The target is a dihydrofolate reductase family protein from Alcanivoracaceae. The site is a largely hydrophobic helical surface, bordered by loops carrying histidines and charged residues. Every structure and outcome here was computed, and none was measured.

Target sequence: MAHVIHSINATLSGRCHHLESLVDDAHHQYAIDLVTAADALILGAHTFALFDAFWPAAVNRQDLPANTVALARAFARTPKYVVSAKPVETAWENTVHLPGPDLTLLANTLRTIAGSAVLFGSPGLASAMMNAALINEVHLLSQPIIGTEGPQAYAGLHERVDLALVEARPFPSGVVLLTYSVIEKRSAQ

Starting binder: MTEREWKMVWRTQGILIDRIFRLDDQIDNLPAGDVERRAELEAQKAEAKEELQAVKDYQEEAGKQ

A model of the two together, with the target as the first chain:
């Protein structure tokens, strides 16, 4: 069973919008390290579309910053599972569509992975996965922004989920990486 | 491509993708039988997809310099 990490950028207001994020070199290195250690990526349809538009073309671009190229290469070689109701059209290598909204196929796939899987953004999918107890760890990249755009992180969560703080690490941009482990609800049995 | 240019490409792609997903949501929520409004939304979506492809083509061409 994979160890599932949800990595999400959220503003102080709890909103998740791809255009309200600050990305410095520390943020890039964090992403490179995270993806390099991962055995799989998990993406919702919207987040996949954002990634597919930029990252495949960045792999061999010598005119881009070195850390951007390094991240593009990490994304390219890592298996990507796109969870969406509709199929995705892509030429991006190592991409597999898993039909949603039912998470049965995703859960079966995660059982075949011994290491880690990273869910990027995807707040709707993240809520569904947290409701199904499929997320073990949360990396909140807390933006120094009080944002007005984008969905609330975990808005679809049915029950309170308690977290244990593992690490808090500020970036020079003012972003703070908050790493939490998910506290599983103890069964009465 | 300069740092400023690739950031502008990233932002433009993000805006177009947001628009495509909002149009999809509007189409999915449109009442049955509203044929004219559906055709308008589908045309706007097709235009946004064409614009997104043009940005992808620009990005590829710029990388050949």
């Amino acid at each position: 069973m994979a160890h599932v990490i949800h990595s999400i950028n959220a503003t102080l207001s709890g909103r998740c919008h791809h255009l309200e994020s600050l990305v410095d070199d520390a943020h890039h290195q964090y992403a490179i390290d995270l993806v390099t250690a991962a055995d799989a990526l998990i993406l919702g349809a919207h987040t996949f579309a954002l990634f597919d538009a930029f990252w495949p073309a960045a792999v061999n671009r010598q005119d881009l910053p070195a850390n951007t190229v390094a991240l593009a290469r990490a994304f390219a070689r890592t298996p990507k599972y796109v969870v969406s109701a509709k199929p995705v059209e892509t030429a991006w290598e190592n991409t597999v569509h898993l039909p949603g909204p039912d998470l049965t196929l995703l859960a079966n796939t995660l059982r075949t992975i011994a290491g880690s899987a990273v869910l990027f953004g995807s707040p709707g999918l993240a809520s569904a996965m947290m409701n199904a107890a499929l997320i073990n760890e949360v990396h909140l990249l807390s933006q120094p922004i009080i944002g007005t755009e984008g969905p609330q992180a975990y808005a679809g969560l049915h029950e309170r989920v308690d977290l244990a703080l593992v690490e808090a690490r500020p970036f020079p941009s003012g972003v703070v990486l908050l790493t939490y482990s998910v506290i599983e609800k103890r069964s009465a049995q | 491509m300069t740092e400023r240019e690739w950031k502008m490409v990233w932002r433009t792609q993000g805006i177009l993708i947001d628009r495509i997903f909002r149009l999809d949501d509007q189409i999915d929520n449109l009442p049955a039988g509203d044929v004219e409004r559906r055709a308008e939304l589908e045309a706007q979506k097709a235009e946004a997809k064409e614009e997104l492809q043009a940005v992808k083509d620009y990005q590829e061409e710029a990388g050949k310099q």

The 65-residue binder made most of its contacts through helix 1, with helix 2 reaching the target around A53, F54 and R61. Each candidate was built on and compared with the reference, the best design so far.

## Candidate 1

In the F21N variant, predicted recognition of the target was far poorer than in the reference. The binder's F21 had rested against target A45, H46 and A49; with asparagine, no reliable complex emerged. A small polar amide presumably could not replace the ring on this alanine-rich surface.

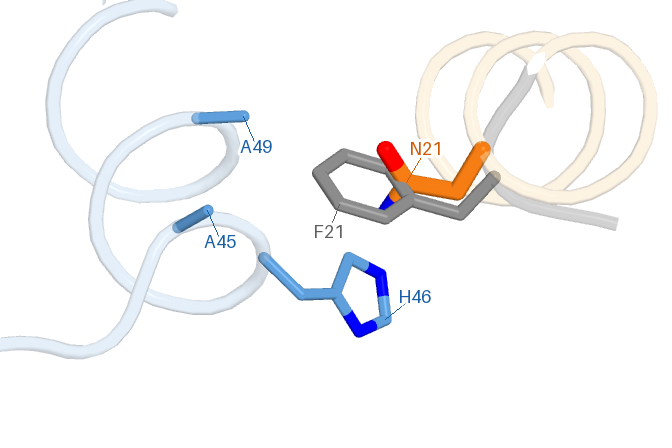
F21N beside target A45, H46 and A49, with the old side chain gray, the new one orange and target residues blue. The close-ups each come from a single predicted structure, whose polar contacts are dashed; the description keeps to bonds found in a majority of the models.

## Candidate 2

I17V brought no real departure from the reference in predicted affinity. Valine kept isoleucine's contacts with target A49 and L50 and added H46, suggesting that one carbon was dispensable. Elsewhere, binder K56 gained a salt bridge to target D52, while binder D28 lost its bridge to target K86.

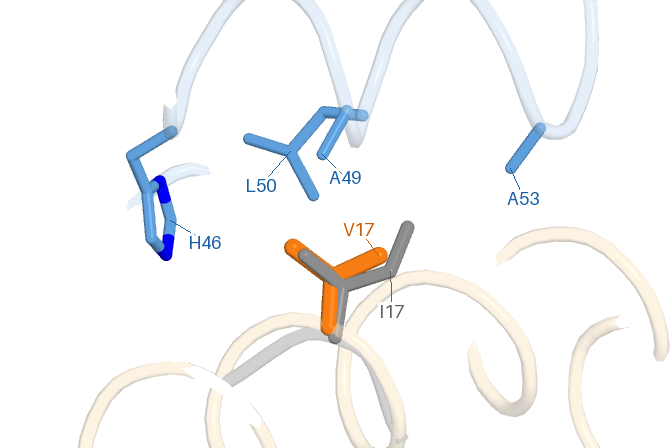
I17V with target H46, A49, L50 and A53.

## Candidate 3

Q44E left modelled binding essentially unaltered. Neither side chain at this helix 2 position made lasting contact with the target, which probably explains why the added charge mattered little.

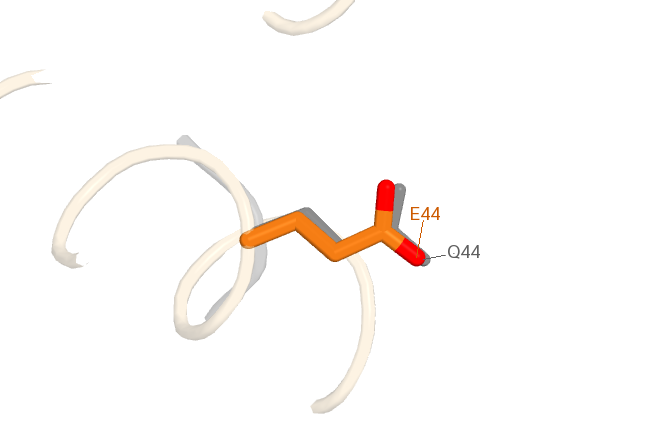
Q44E, with no target residue near enough to draw.

## Candidate 4

Once D18H/G63D was introduced, the predicted interaction weakened. Binder D18 had hydrogen-bonded to target H18 and H46, whereas histidine only grazed H46. The new aspartate at binder position 63 formed a salt bridge with target R61, but the binder lost its A53 contacts and the K86 bridge. Losing the carboxylate between the histidines was a plausible cause, though the mutations were not separated.

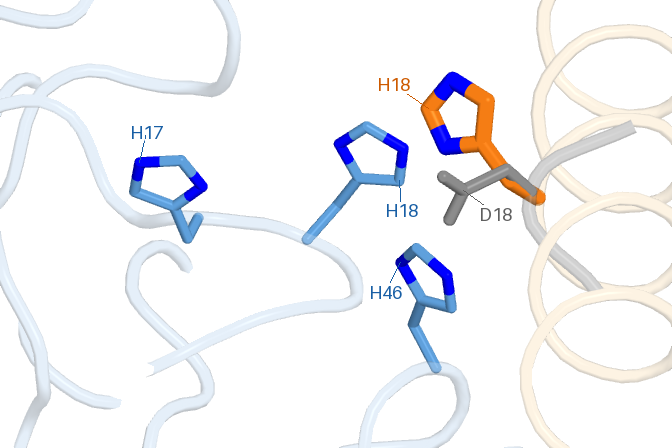
D18H with target H17, H18 and H46.

## Candidate 5

For R11A/G14P, computed binding deteriorated sharply, and no trustworthy binding pose remained. Binder R11 had leaned on target L19, and the G14 backbone had hydrogen-bonded to target H18. Alanine removes most of a side chain and proline disrupts helices, so either could have been responsible.

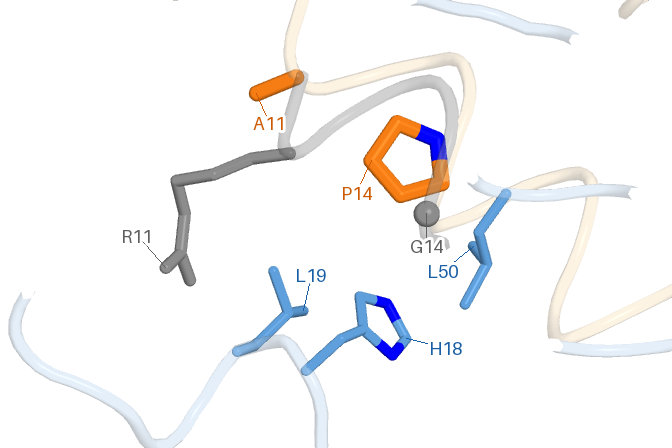
R11A/G14P with target H18, L19 and L50.

## Candidate 6

The outcome of F21T was a predicted loss of binding. Threonine only brushed target H46 and left A45 and A49 uncovered. Like asparagine, it seemed too small and polar to stand in for the ring.

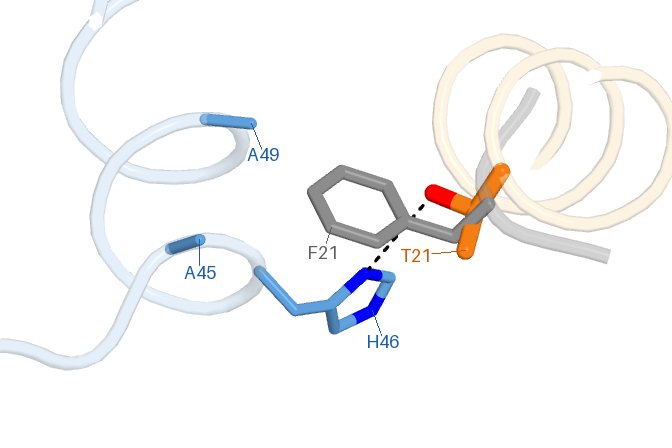
F21T with target A45, H46 and A49.

## Candidate 7

With D28S/L52N, modelled recognition was poorer than in the reference. Serine gave up the bridge to target K86, while asparagine lost leucine's marginal contact with target A53, as binder K56 also left that alanine. Candidate 2 had lost the bridge without a net penalty, casting some suspicion on L52N.

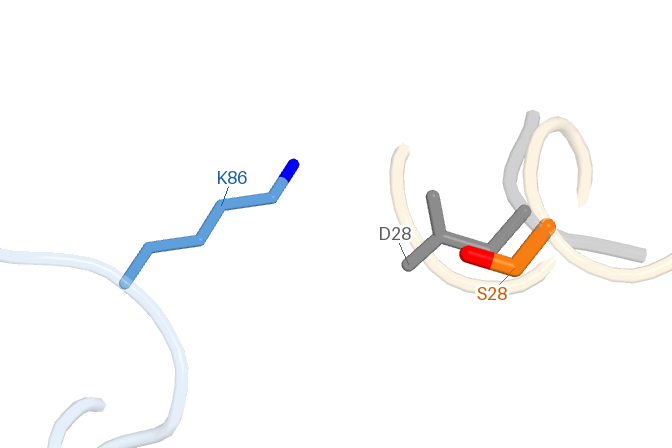
D28S with target K86.

## Candidate 8

W6M/K56R improved predicted affinity and became the reference. Tryptophan had contacted target F54, L64 and P65; methionine contacted F54, L64 and T68. Lysine had lain against target A53, and arginine added a hydrogen bond to the D52 backbone. Binder M1 and Q13 also gained packing on target L64 and F54, respectively. Methionine's flexibility or arginine's new bond may have helped, but neither was tested alone.

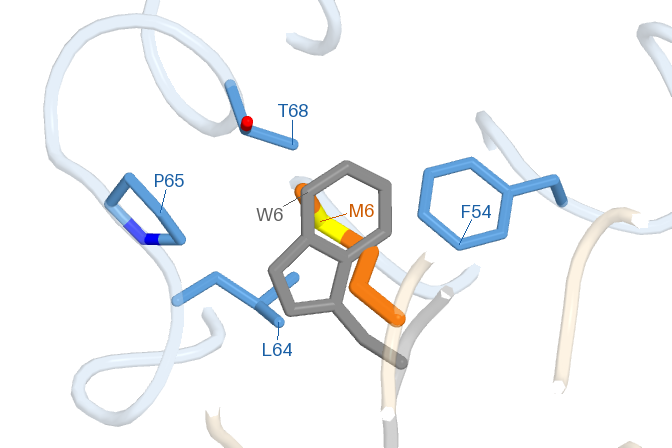
W6M with target F54, L64, P65 and T68.

## Candidate 9

Q59I produced about the same computed binding as the new reference. Isoleucine retained the backbone hydrogen bond to target R61 and added packing on A57, but binder Q13 lost contact with target F54. Hydrophobicity alone was apparently not enough here.

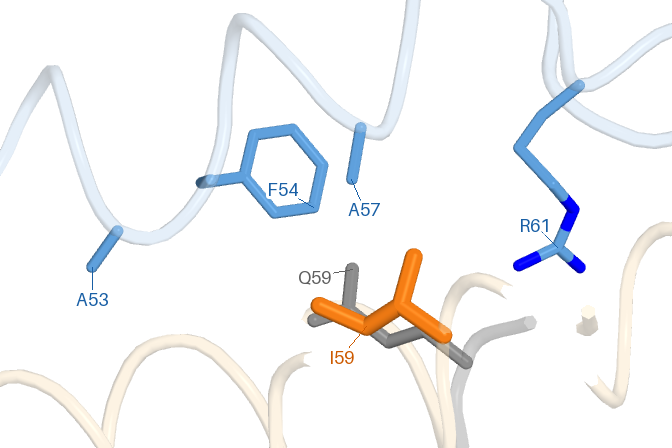
Q59I with target A53, F54, A57 and R61.

## Candidate 10

When I17V was introduced on this background, the predicted interaction again persisted essentially unaltered. Both side chains contacted target H46, A49 and L50, so either branched aliphatic residue seemed adequate.

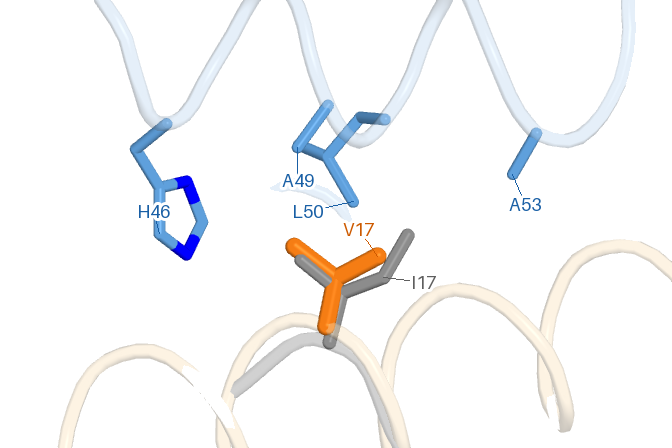
I17V with target H46, A49, L50 and A53.

## Candidate 11

For W10Y/Q13R, expected binding deteriorated severely, with no dependable model of the complex. Binder W10 had rested on target F54, while Q13 had contacted A53 and F54 and hydrogen-bonded to the A53 backbone. A smaller ring, a long charged side chain, or both may have upset this close fit.

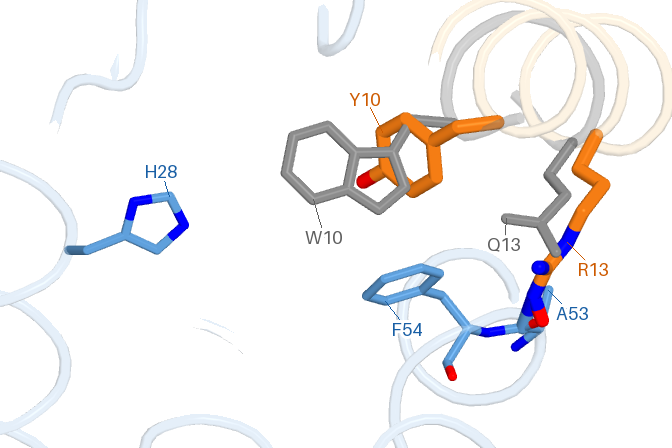
W10Y/Q13R with target H28, A53 and F54.

## Candidate 12

The outcome of R11L was a large loss of predicted binding. Leucine still contacted target L19, as arginine had, so the local packing did not explain it. Further away, binder M1 lost target L64, and M6 and Q13 lost F54, hinting that arginine helped set how the helix sat.

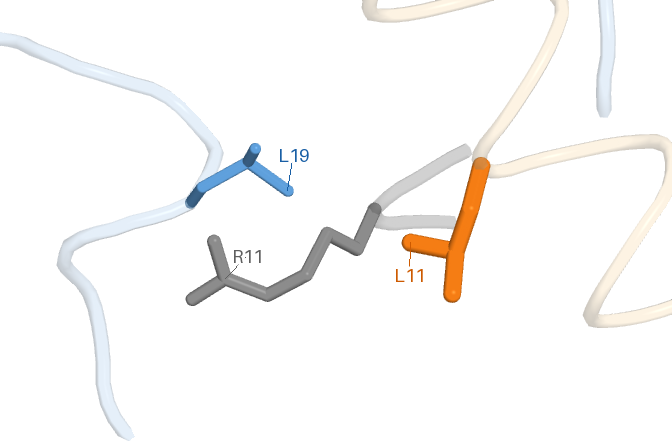
R11L with target L19.

## Candidate 13

In the Q59F variant, predicted recognition was greatly improved, making it the reference. Phenylalanine kept glutamine's backbone hydrogen bond to target R61 and packed against F54, A57, R61 and L64. Binder I15 gained contact with target L19, while Q13 lost F54. The broad ring probably filled a hydrophobic recess that isoleucine had only partly reached.

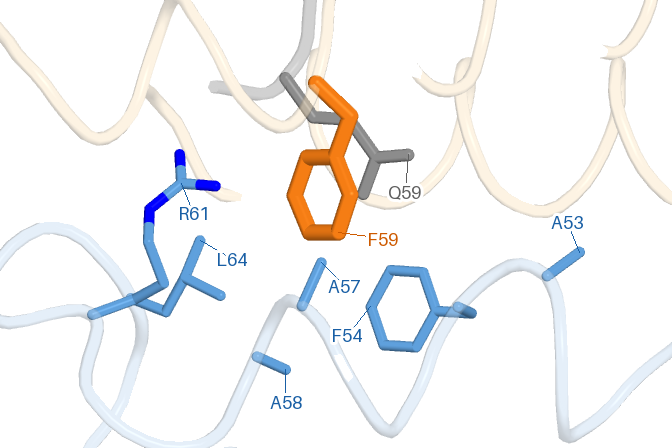
Q59F with target A53, F54, A57, A58, R61 and L64.

## Candidate 14

Computed affinity declined with D18E/F59M. Binder D18 had been hydrogen-bonding to target H17 and H46; the longer glutamate merely skimmed the histidines, and binder I17 lost H46. Methionine kept target F54, A57 and the backbone bond to R61, but traded packing on R61 and L64 for A58. Either mutation could have contributed.

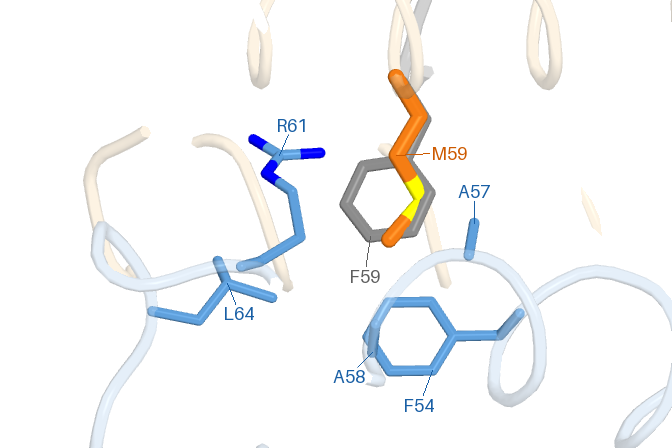
F59M with target F54, A57, A58, R61 and L64.

## Candidate 15

D28Y left modelled binding roughly where it was. Tyrosine lost the salt bridge to target K86 and found no stable substitute. That ion pair evidently contributed little, as is common when charges remain exposed to water.

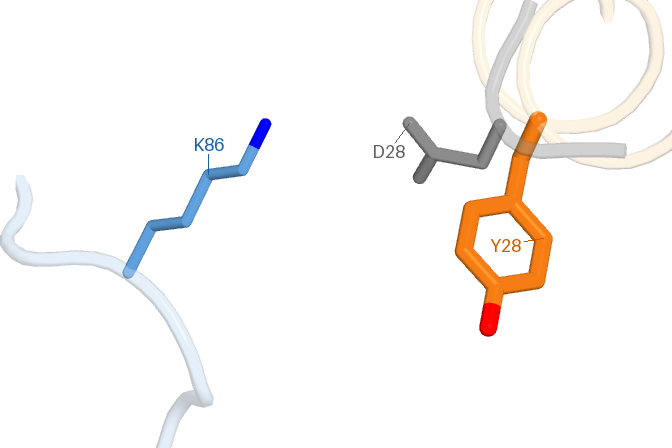
D28Y with target K86.

## Candidate 16

Once I17W/D18S was introduced, the predicted interaction weakened greatly. Tryptophan retained target A49 and L50 but lost H46, and serine failed to reproduce aspartate's hydrogen bonds to H17 and H46. Excess bulk and the missing carboxylate were both credible causes.

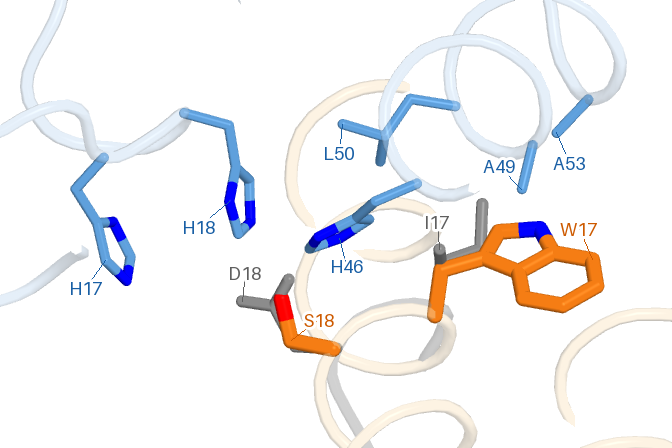
I17W/D18S with target H17, H18, H46, A49, L50 and A53.

## Candidate 17

For M6A, expected binding persisted nearly unchanged. Methionine had covered target F54, L64, P65 and T68, whereas alanine scarcely reached F54 and L64. New contacts may have compensated: binder E3, V9 and W10 met target P65, F54 and L50, respectively.

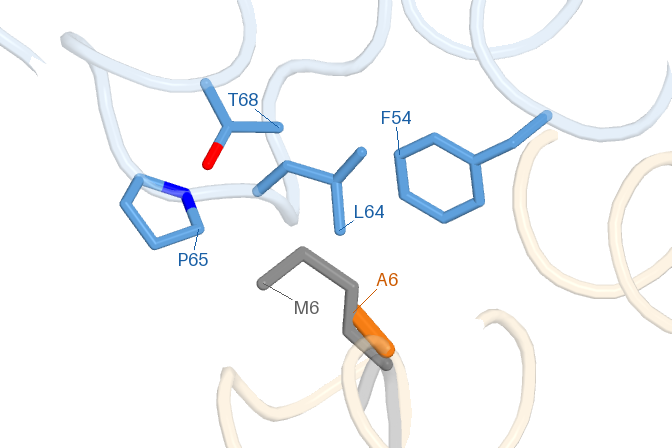
M6A with target F54, L64, P65 and T68.

## Candidate 18

The outcome of Q13G/F21Y was a steep predicted loss of binding. Glycine abandoned the packing and hydrogen bond to target A53. Tyrosine kept target H46 but lost A45 and A49, and binder I17 lost H46. Glycine may have loosened the helix, or the hydroxyl may have fitted poorly among the alanines.

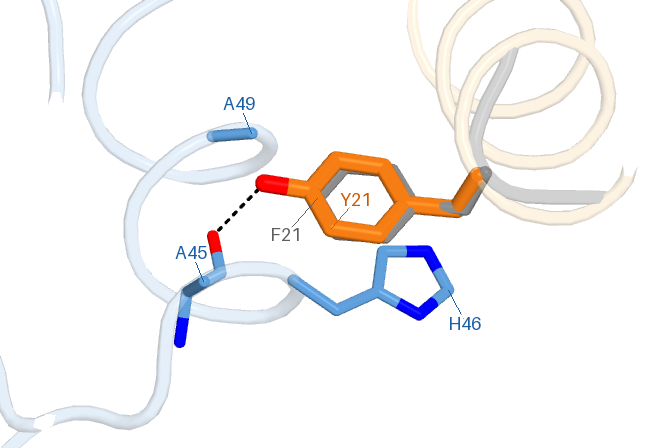
F21Y with target A45, H46 and A49.

## The resulting design

The best design was candidate 13, carrying W6M/K56R/Q59F. Its interface was confidently modelled, and its predicted binding was far better than that of the start.

Final binder: MTEREMKMVWRTQGILIDRIFRLDDQIDNLPAGDVERRAELEAQKAEAKEELQAVRDYFEEAGKQ

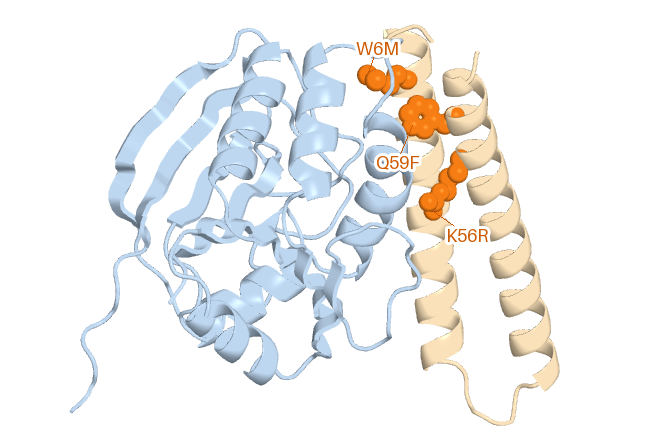
The final complex, with the target pale blue, the binder pale orange and side chains differing from the start as orange spheres.

## What the target wants

The predictions favored phenylalanine at two binder positions: 21, over target A45, H46 and A49, and 59, among target F54, A57, R61 and L64. Between them, they favored R11 beside target L19 and accepted isoleucine or valine at 17. They also supported keeping binder W10 on target F54, Q13 at A53, G14 by H18 and D18 among the histidines, although these four were only changed in pairs.

M6 and R56 were favored together, yet position 6 tolerated alanine, and binder positions 28 and 44 seemed permissive. The models argued against small polar residues at 21 and leucine at 11 and, less directly, against proline at 14, tryptophan at 17 and replacing D18. Overall, well-fitted hydrophobic packing appeared to count for more than peripheral salt bridges.